# A nanobody against a DUF3227 domain

A phenylalanine on one helix of the target lies at the centre of this binding site, with aliphatic side chains beside it and acidic ones farther out. The target is a DUF3227 domain-containing protein from unclassified Candidatus Bathyarchaeota, and the binder is a nanobody. All structures and binding outcomes here are computed, not measured.

Target: MLKRDFEKILLEAVDEGLSSLGESSKEAIYFHLDKNFNVKKHEIPDKIETFTGAVENIFGLGANFLEIAIMIQLHAKVSQRAKWHVSRDLTFTEYVTVAKQSLLHENKPKKANGMMAQCGEIMAKT

Starting nanobody: QVQLVETGGGLVQAGGSLRLSCAASGNISEFDAVGWFRQAPGKQRELVAAIEDSGRAMYADSVKGRFTISRDNTKGSVYLQMNSLKPEDTAVYYCAAFRRRSDRRRKIYWGRGTQVTVSS

This is the structural model for those sequences.
Amino acid sequence: MLKRDFEKILLEAVDEGLSSLGESSKEAIYFHLDKNFNVKKHEIPDKIETFTGAVENIFGLGANFLEIAIMIQLHAKVSQRAKWHVSRDLTFTEYVTVAKQSLLHENKPKKANGMMAQCGEIMAKT
Amino acid sequence: QVQLVETGGGLVQAGGSLRLSCAASGNISEFDAVGWFRQAPGKQRELVAAIEDSGRAMYADSVKGRFTISRDNTKGSVYLQMNSLKPEDTAVYYCAAFRRRSDRRRKIYWGRGTQVTVSS
């Protein structure tokens, strides 16, 4: 699994998570990322902290549910390709890092504290 | 531990309405944001609507104009009014609540879900 393969998987998860708002809203989000935060869509994997900050700026506390929607998609994609374990109490950025490490190394079940254990738990039980 | 309880699910004909309610075992006003997700058989759980303390709401495009999320801090409940229901809205609906702490870490609480079935 190459770095660019992870970047594609992450972009798919972002795209699918944001699509819940509709295609025009998703496109408006990408436009504002580019214009106001200097993040082009394809740069999101390299600028994930800036992406997260921008979404939180746009949506306030509601951004947490968009981040959860993205993490649900990413979790499904990672689980199709690698075994991994995620504990609770991760930030969104930390979750993305653990997902990347799991896919690039395939032996990275990392116990981390964060909400991702809840998200992974939900995916496993539903 | 905090538990979320969804009520108001059921069977309804297409074009009908249902009102879902989410209550916490403590007080839902202690949460910074509350949202509704749904999961249809064989699909991933998806965001439907969310509301924060300010009353600011967001909606999935598939439900805009048909669903309304609202928060009653006096009663400590969050509601999802679902109008003009379609068979495609058939799913288990989950309440989720979020509390943000100063360290940017957060814990998401989930309800057990309530079934909504829309017949044609």

Numbering runs sequentially along each chain, without an antibody scheme. The phenylalanine is target F65, initially surrounded by binder A33, F37, L47, A50 and F98. Each variant mutates the working design, the best nanobody so far, and is compared with it.

## 1. V34T/R106Y/K107R/I108V

In CDR1, V34 grazes target F65. In CDR3, R106 forms salt bridges with target E56 and E67, while K107 brushes target Q118 and I108 touches target I68 and Q118. With these mutations, the nanobody ends up a much weaker predicted binder.

Y106 hydrogen-bonds to target N64 and E67, R107 pairs with target D89, and V108 keeps I68 but loses a backbone hydrogen bond to Q118. These mixed changes reveal no single cause.

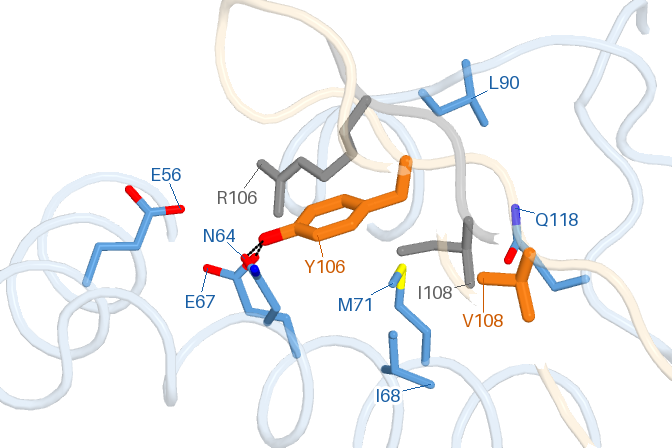
R106Y and I108V near target E56, N64, E67 and I68, with old side chains gray, new ones orange and target residues blue. In every panel, a dashed line is a polar contact in that particular model; the text counts only contacts that most of the models share.

## 2. K107R

Taken alone, this mutation replaces a lysine that only brushes target Q118. Binding is expected to increase, and the variant becomes the working design.

R107 forms a salt bridge with target D89. Arginine's reach and broad guanidinium group probably suit that carboxylate well enough to offset repulsion from target R88.

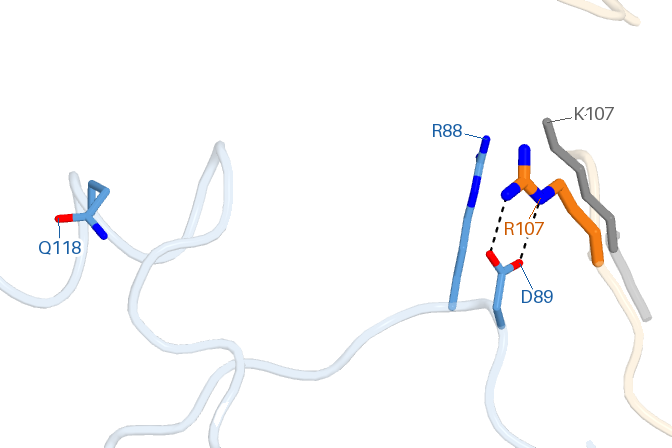
K107R with target R88, D89 and Q118.

## 3. M58I/R100L/R106F/R107K

M58 in CDR2 covers target F59, G62 and L66, while R100, R106 and R107 pair with target E56, E67 and D89, respectively. The mutations are expected to weaken the complex greatly.

Those salt bridges disappear, and I58 rests against target L21 instead. Losing charge pairing and methionine's hydrophobic coverage together is a plausible cause.

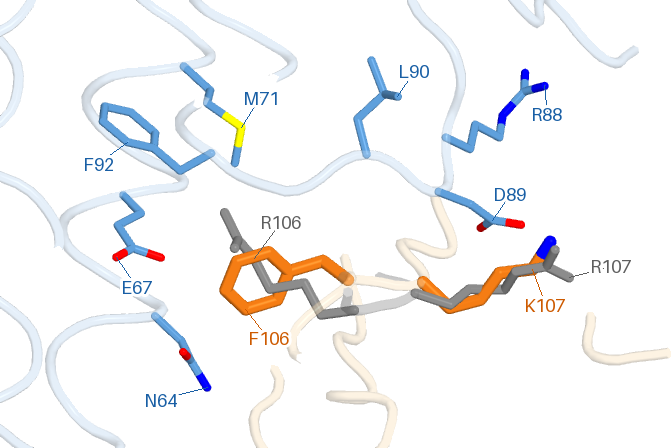
R106F and R107K near target N64, E67, R88 and D89.

## 4. R56M/F98Y

R56 in CDR2 hydrogen-bonds to the backbone of target I58 and F59, and F98 in CDR3 lies against target N64 and F65. According to the model, this pair likely has little effect on binding, and it is not kept.

M56 only skims F59, and Y98 retains N64. The lost hydrogen bonds appear dispensable in this setting.

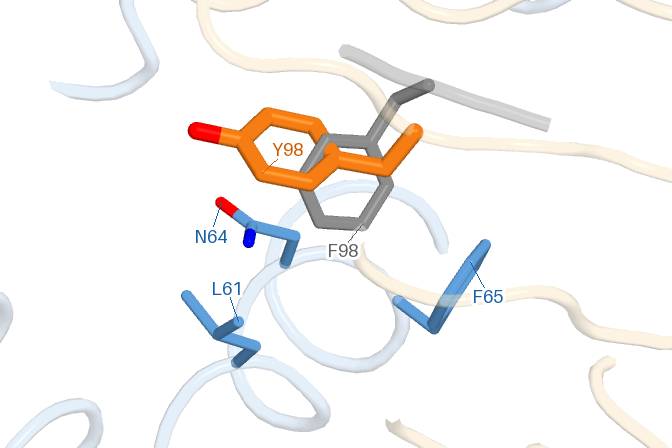
F98Y beside target L61, N64 and F65.

## 5. G35R

G35 in CDR1 makes marginal contact with target F65. Put arginine there and the nanobody is predicted to bind far more weakly.

The model cannot place this variant reliably, so its contacts are unknown. A large charged side chain probably crowds the space that glycine leaves for the ring.

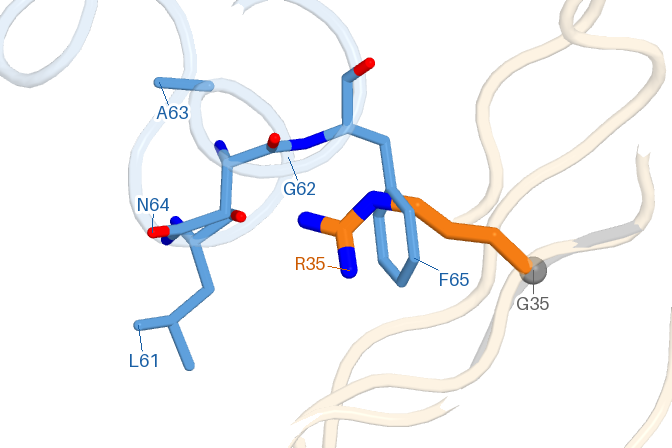
G35R laid onto the earlier design's pose, near target G62, N64 and F65.

## 6. D32S/R56L/F98L/R105D

D32 grazes target L61, R56 binds the target backbone, and F98 touches target N64 and F65. R105 hydrogen-bonds to the backbone of target D89 and pairs with target E94. Binding is expected to fall sharply.

L56 and D105 make no lasting contact, and L98 keeps only N64. Placing a negative charge near acidic residues is a likely cost, though it is not tested alone.

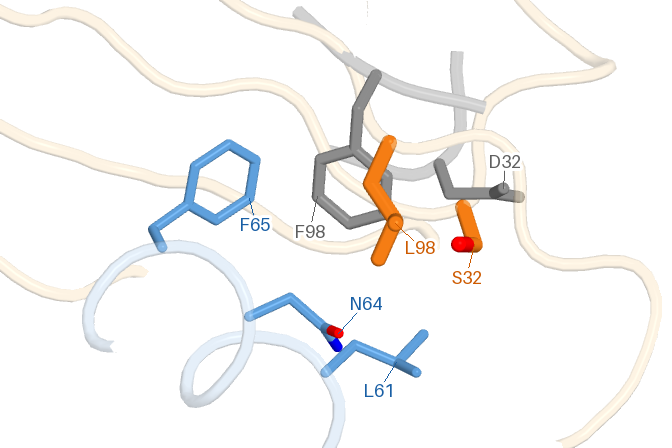
F98L and D32S near target L61, N64 and F65.

## 7. A33S/R101L

A33 in CDR1 rests against target F65, and R101 in CDR3 has no stable partner. The pair is expected to strengthen the complex, and both mutations are carried forward.

S33 still touches F65, and L101 remains unengaged. Binder F98 gains target I68, but binder R100 and R106 lose salt bridges, so the contacts do not explain the gain.

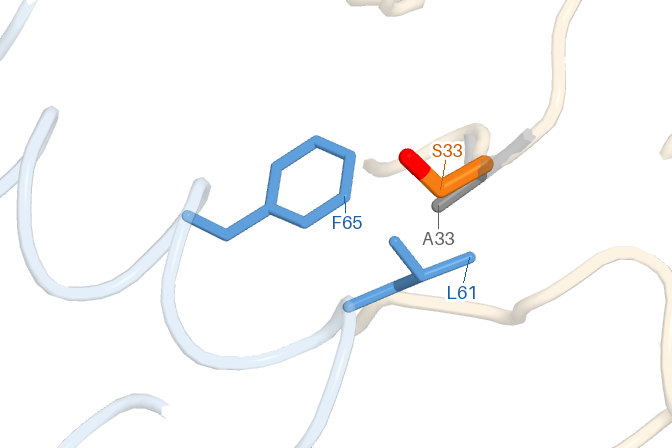
A33S beside target L61 and F65.

## 8. M58F/F98L/R107K/I108F

M58 spans target L21, F59, G62 and L66, and F98 meets target N64, F65 and I68. R107 pairs with target D89, and I108 touches I68. The model suggests that these mutations diminish binding.

F108 spreads across N64, F65 and I68, but F58 loses F59, L98 loses I68, and K107 lets go of D89. Added aromatic bulk apparently cannot compensate.

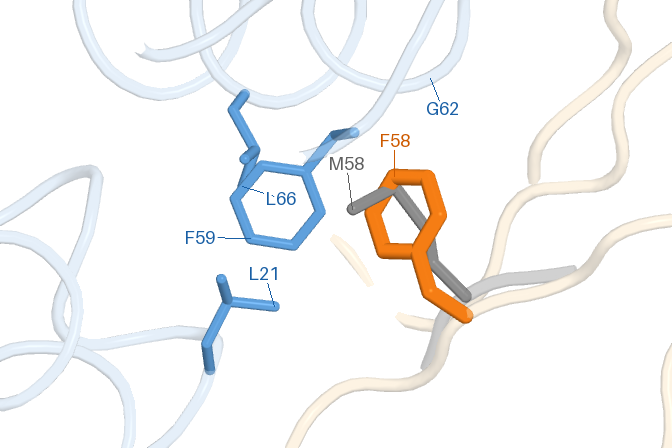
M58F among target L21, F59, G62 and L66.

## 9. G35Q/A50W/R105H/R107N

G35 and CDR2's A50 border target F65, while R105 and R107 pair with target E94 and D89. With these replacements, the nanobody ends up a far weaker predicted binder.

No reliable arrangement of the complex emerges. Crowding around F65 and removal of the arginines could each contribute.

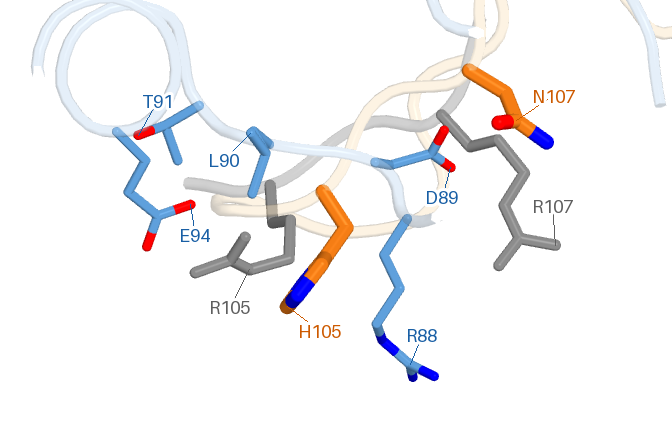
R105H and R107N near target R88, D89 and E94.

## 10. G35M/A50V/I108L/Y109L

G35 and A50 again adjoin target F65, I108 touches target I68, and Y109 has no consistent partner. Binding is expected to decrease greatly.

The binding geometry is again uncertain. Charged, polar and hydrophobic replacements for G35 all accompany this behavior, suggesting a size limit, although only arginine is tested alone.

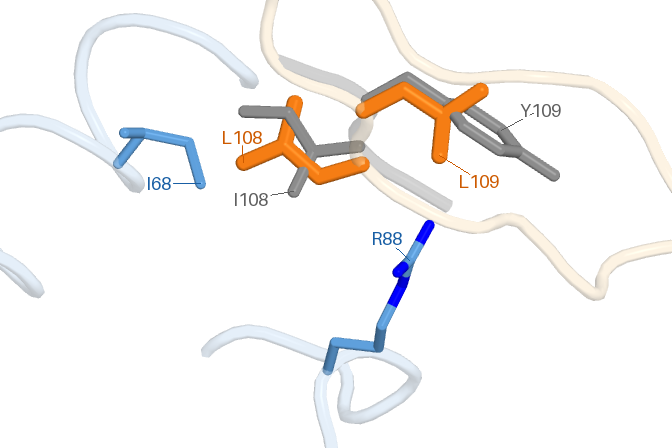
I108L and Y109L laid onto the earlier design's pose, near target I68 and R88.

## 11. F98T/R106Y

F98 contacts target N64, F65 and I68, whereas R106 now only brushes target L61 and N64. The pair is expected to leave the complex about as strong, and the working design stands.

T98 hydrogen-bonds to N64. Y106 lies against N64 and I68 and hydrogen-bonds to the N64 backbone and target E67. These contacts may simply balance the loss of the phenylalanine ring.

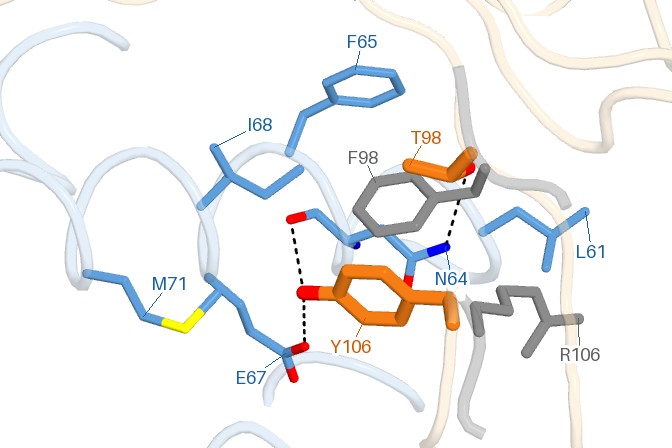
R106Y and F98T near target N64, F65, E67 and I68.

## 12. V34S/F98T/R100P/R106Y

The same pair is joined by mutations at V34, which grazes target F65, and R100, now without a stable partner. According to the model, the combination likely enhances binding, and all four are carried forward.

T98 and Y106 repeat their hydrogen bonds, while binder A96 gains F65 and binder F37 gains target A69. Comparison with variant 11 points to V34S, R100P or both. Neither adds contacts itself, so the effect may be indirect, perhaps through proline stiffening CDR3.

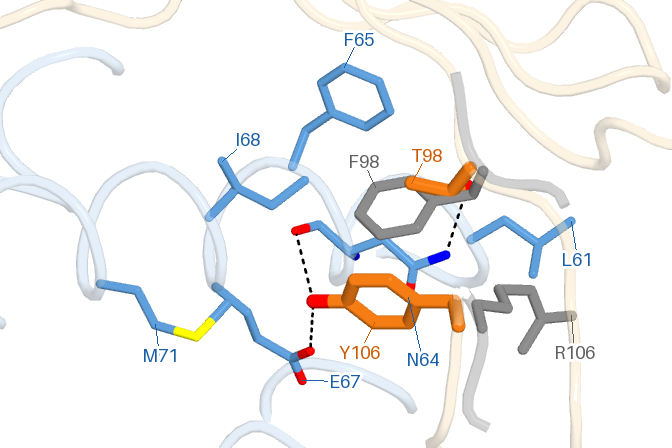
R106Y and F98T with target L61, N64, F65, E67 and I68.

## 13. D32E/S34E/T98S/I108V

D32 touches target L61, S34 skims target F65, T98 hydrogen-bonds to target N64, and I108 meets target I68. These mutations leave the nanobody a weaker predicted binder.

The new residues retain those partners, but binder Y106 loses its hydrogen bonds to target N64 and E67. A subtle shift of CDR3 may be responsible.

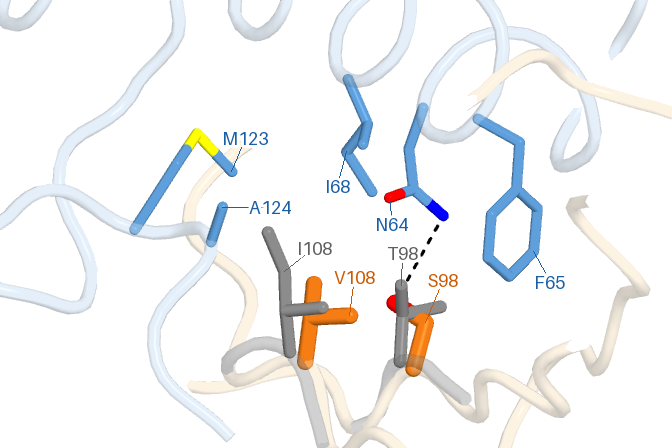
T98S and I108V near target N64, F65 and I68.

## 14. S34A/D53P

S34 and CDR2's D53 lightly touch target F65 and L61, respectively. Binding is expected to stay level, and neither mutation is kept.

P53 sits more firmly against L61, while binder R56 loses packing against target F59, possibly an even exchange. The hydroxyl of S34 seems unnecessary.

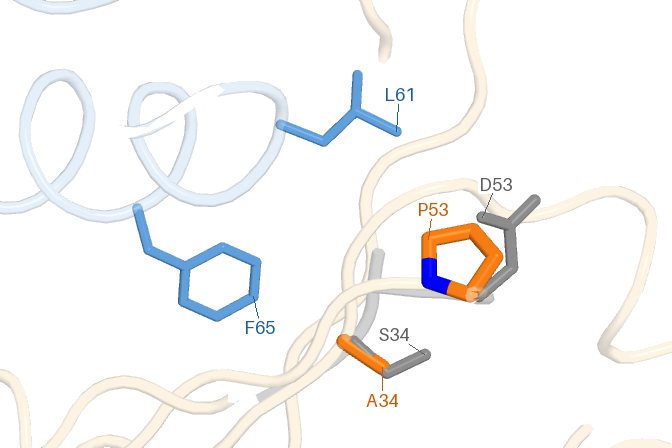
D53P and S34A beside target L61 and F65.

## 15. S33D/M58A

S33 lies against target F65, and M58 covers target F59, G62 and L66. The pair is expected to weaken the complex severely.

D33 gains a hydrogen bond to target N64, but A58 loses contact, and binder R56 releases target I58 and F59. Uncovering this hydrophobic patch probably hurts, as may placing a charge beside F65.

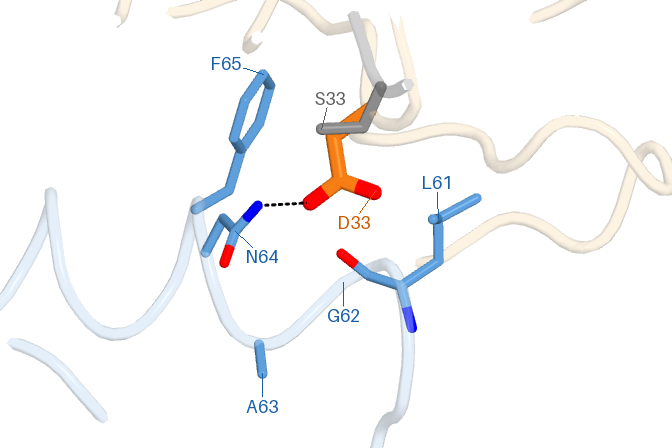
S33D near target L61, G62, N64 and F65.

## 16. I108T

I108 rests against target I68. The model indicates that threonine here likely has little effect on binding, so the working design stands.

T108 keeps the contact, suggesting that a smaller, partly polar branched side chain suffices.

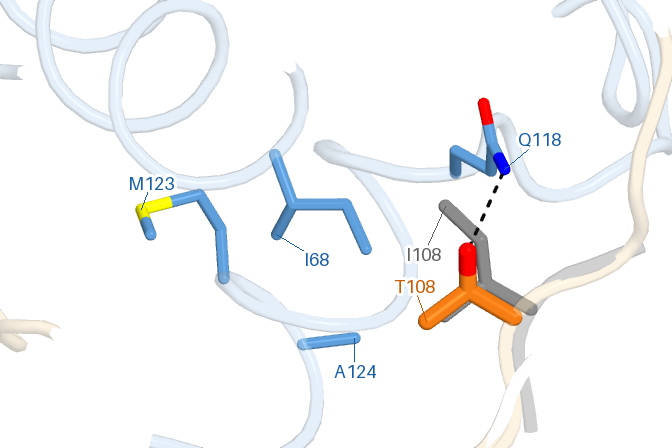
I108T near target I68 and Q118.

## What the target asks of a binder

The best design is variant 12, carrying A33S/V34S/F98T/R100P/R101L/R106Y/K107R. It is predicted to bind far better than the starting nanobody, with a confidently modelled interface.

Final nanobody: QVQLVETGGGLVQAGGSLRLSCAASGNISEFDSSGWFRQAPGKQRELVAAIEDSGRAMYADSVKGRFTISRDNTKGSVYLQMNSLKPEDTAVYYCAATRPLSDRRYRIYWGRGTQVTVSS

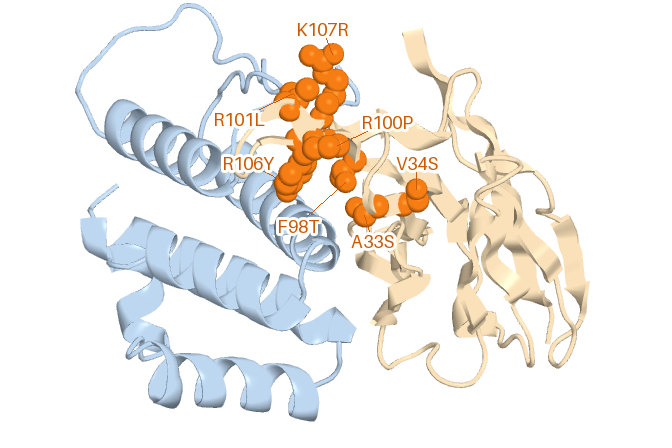
The whole final complex, with the target pale blue, the binder pale orange and side chains that differ from the start as orange spheres.

The predictions favor room around target F65: glycine at binder position 35 and small residues at 33, 34 and 50, with hydrophobic F37 and L47 completing the enclosure. They favor flexible methionine at 58 over target F59, G62 and L66, although it is never mutated alone.

In CDR3, they favor arginine at 107 for target D89 and, less directly, at 105 for target E94. T98 and Y106 supply hydrogen bonds to target N64 and E67, but bring a predicted gain only alongside S34 and P100. Position 108 accepts isoleucine or threonine against target I68. The changes to avoid are enlarging G35, replacing M58, placing new charge beside target F65 and removing the arginines that face target D89 and E94.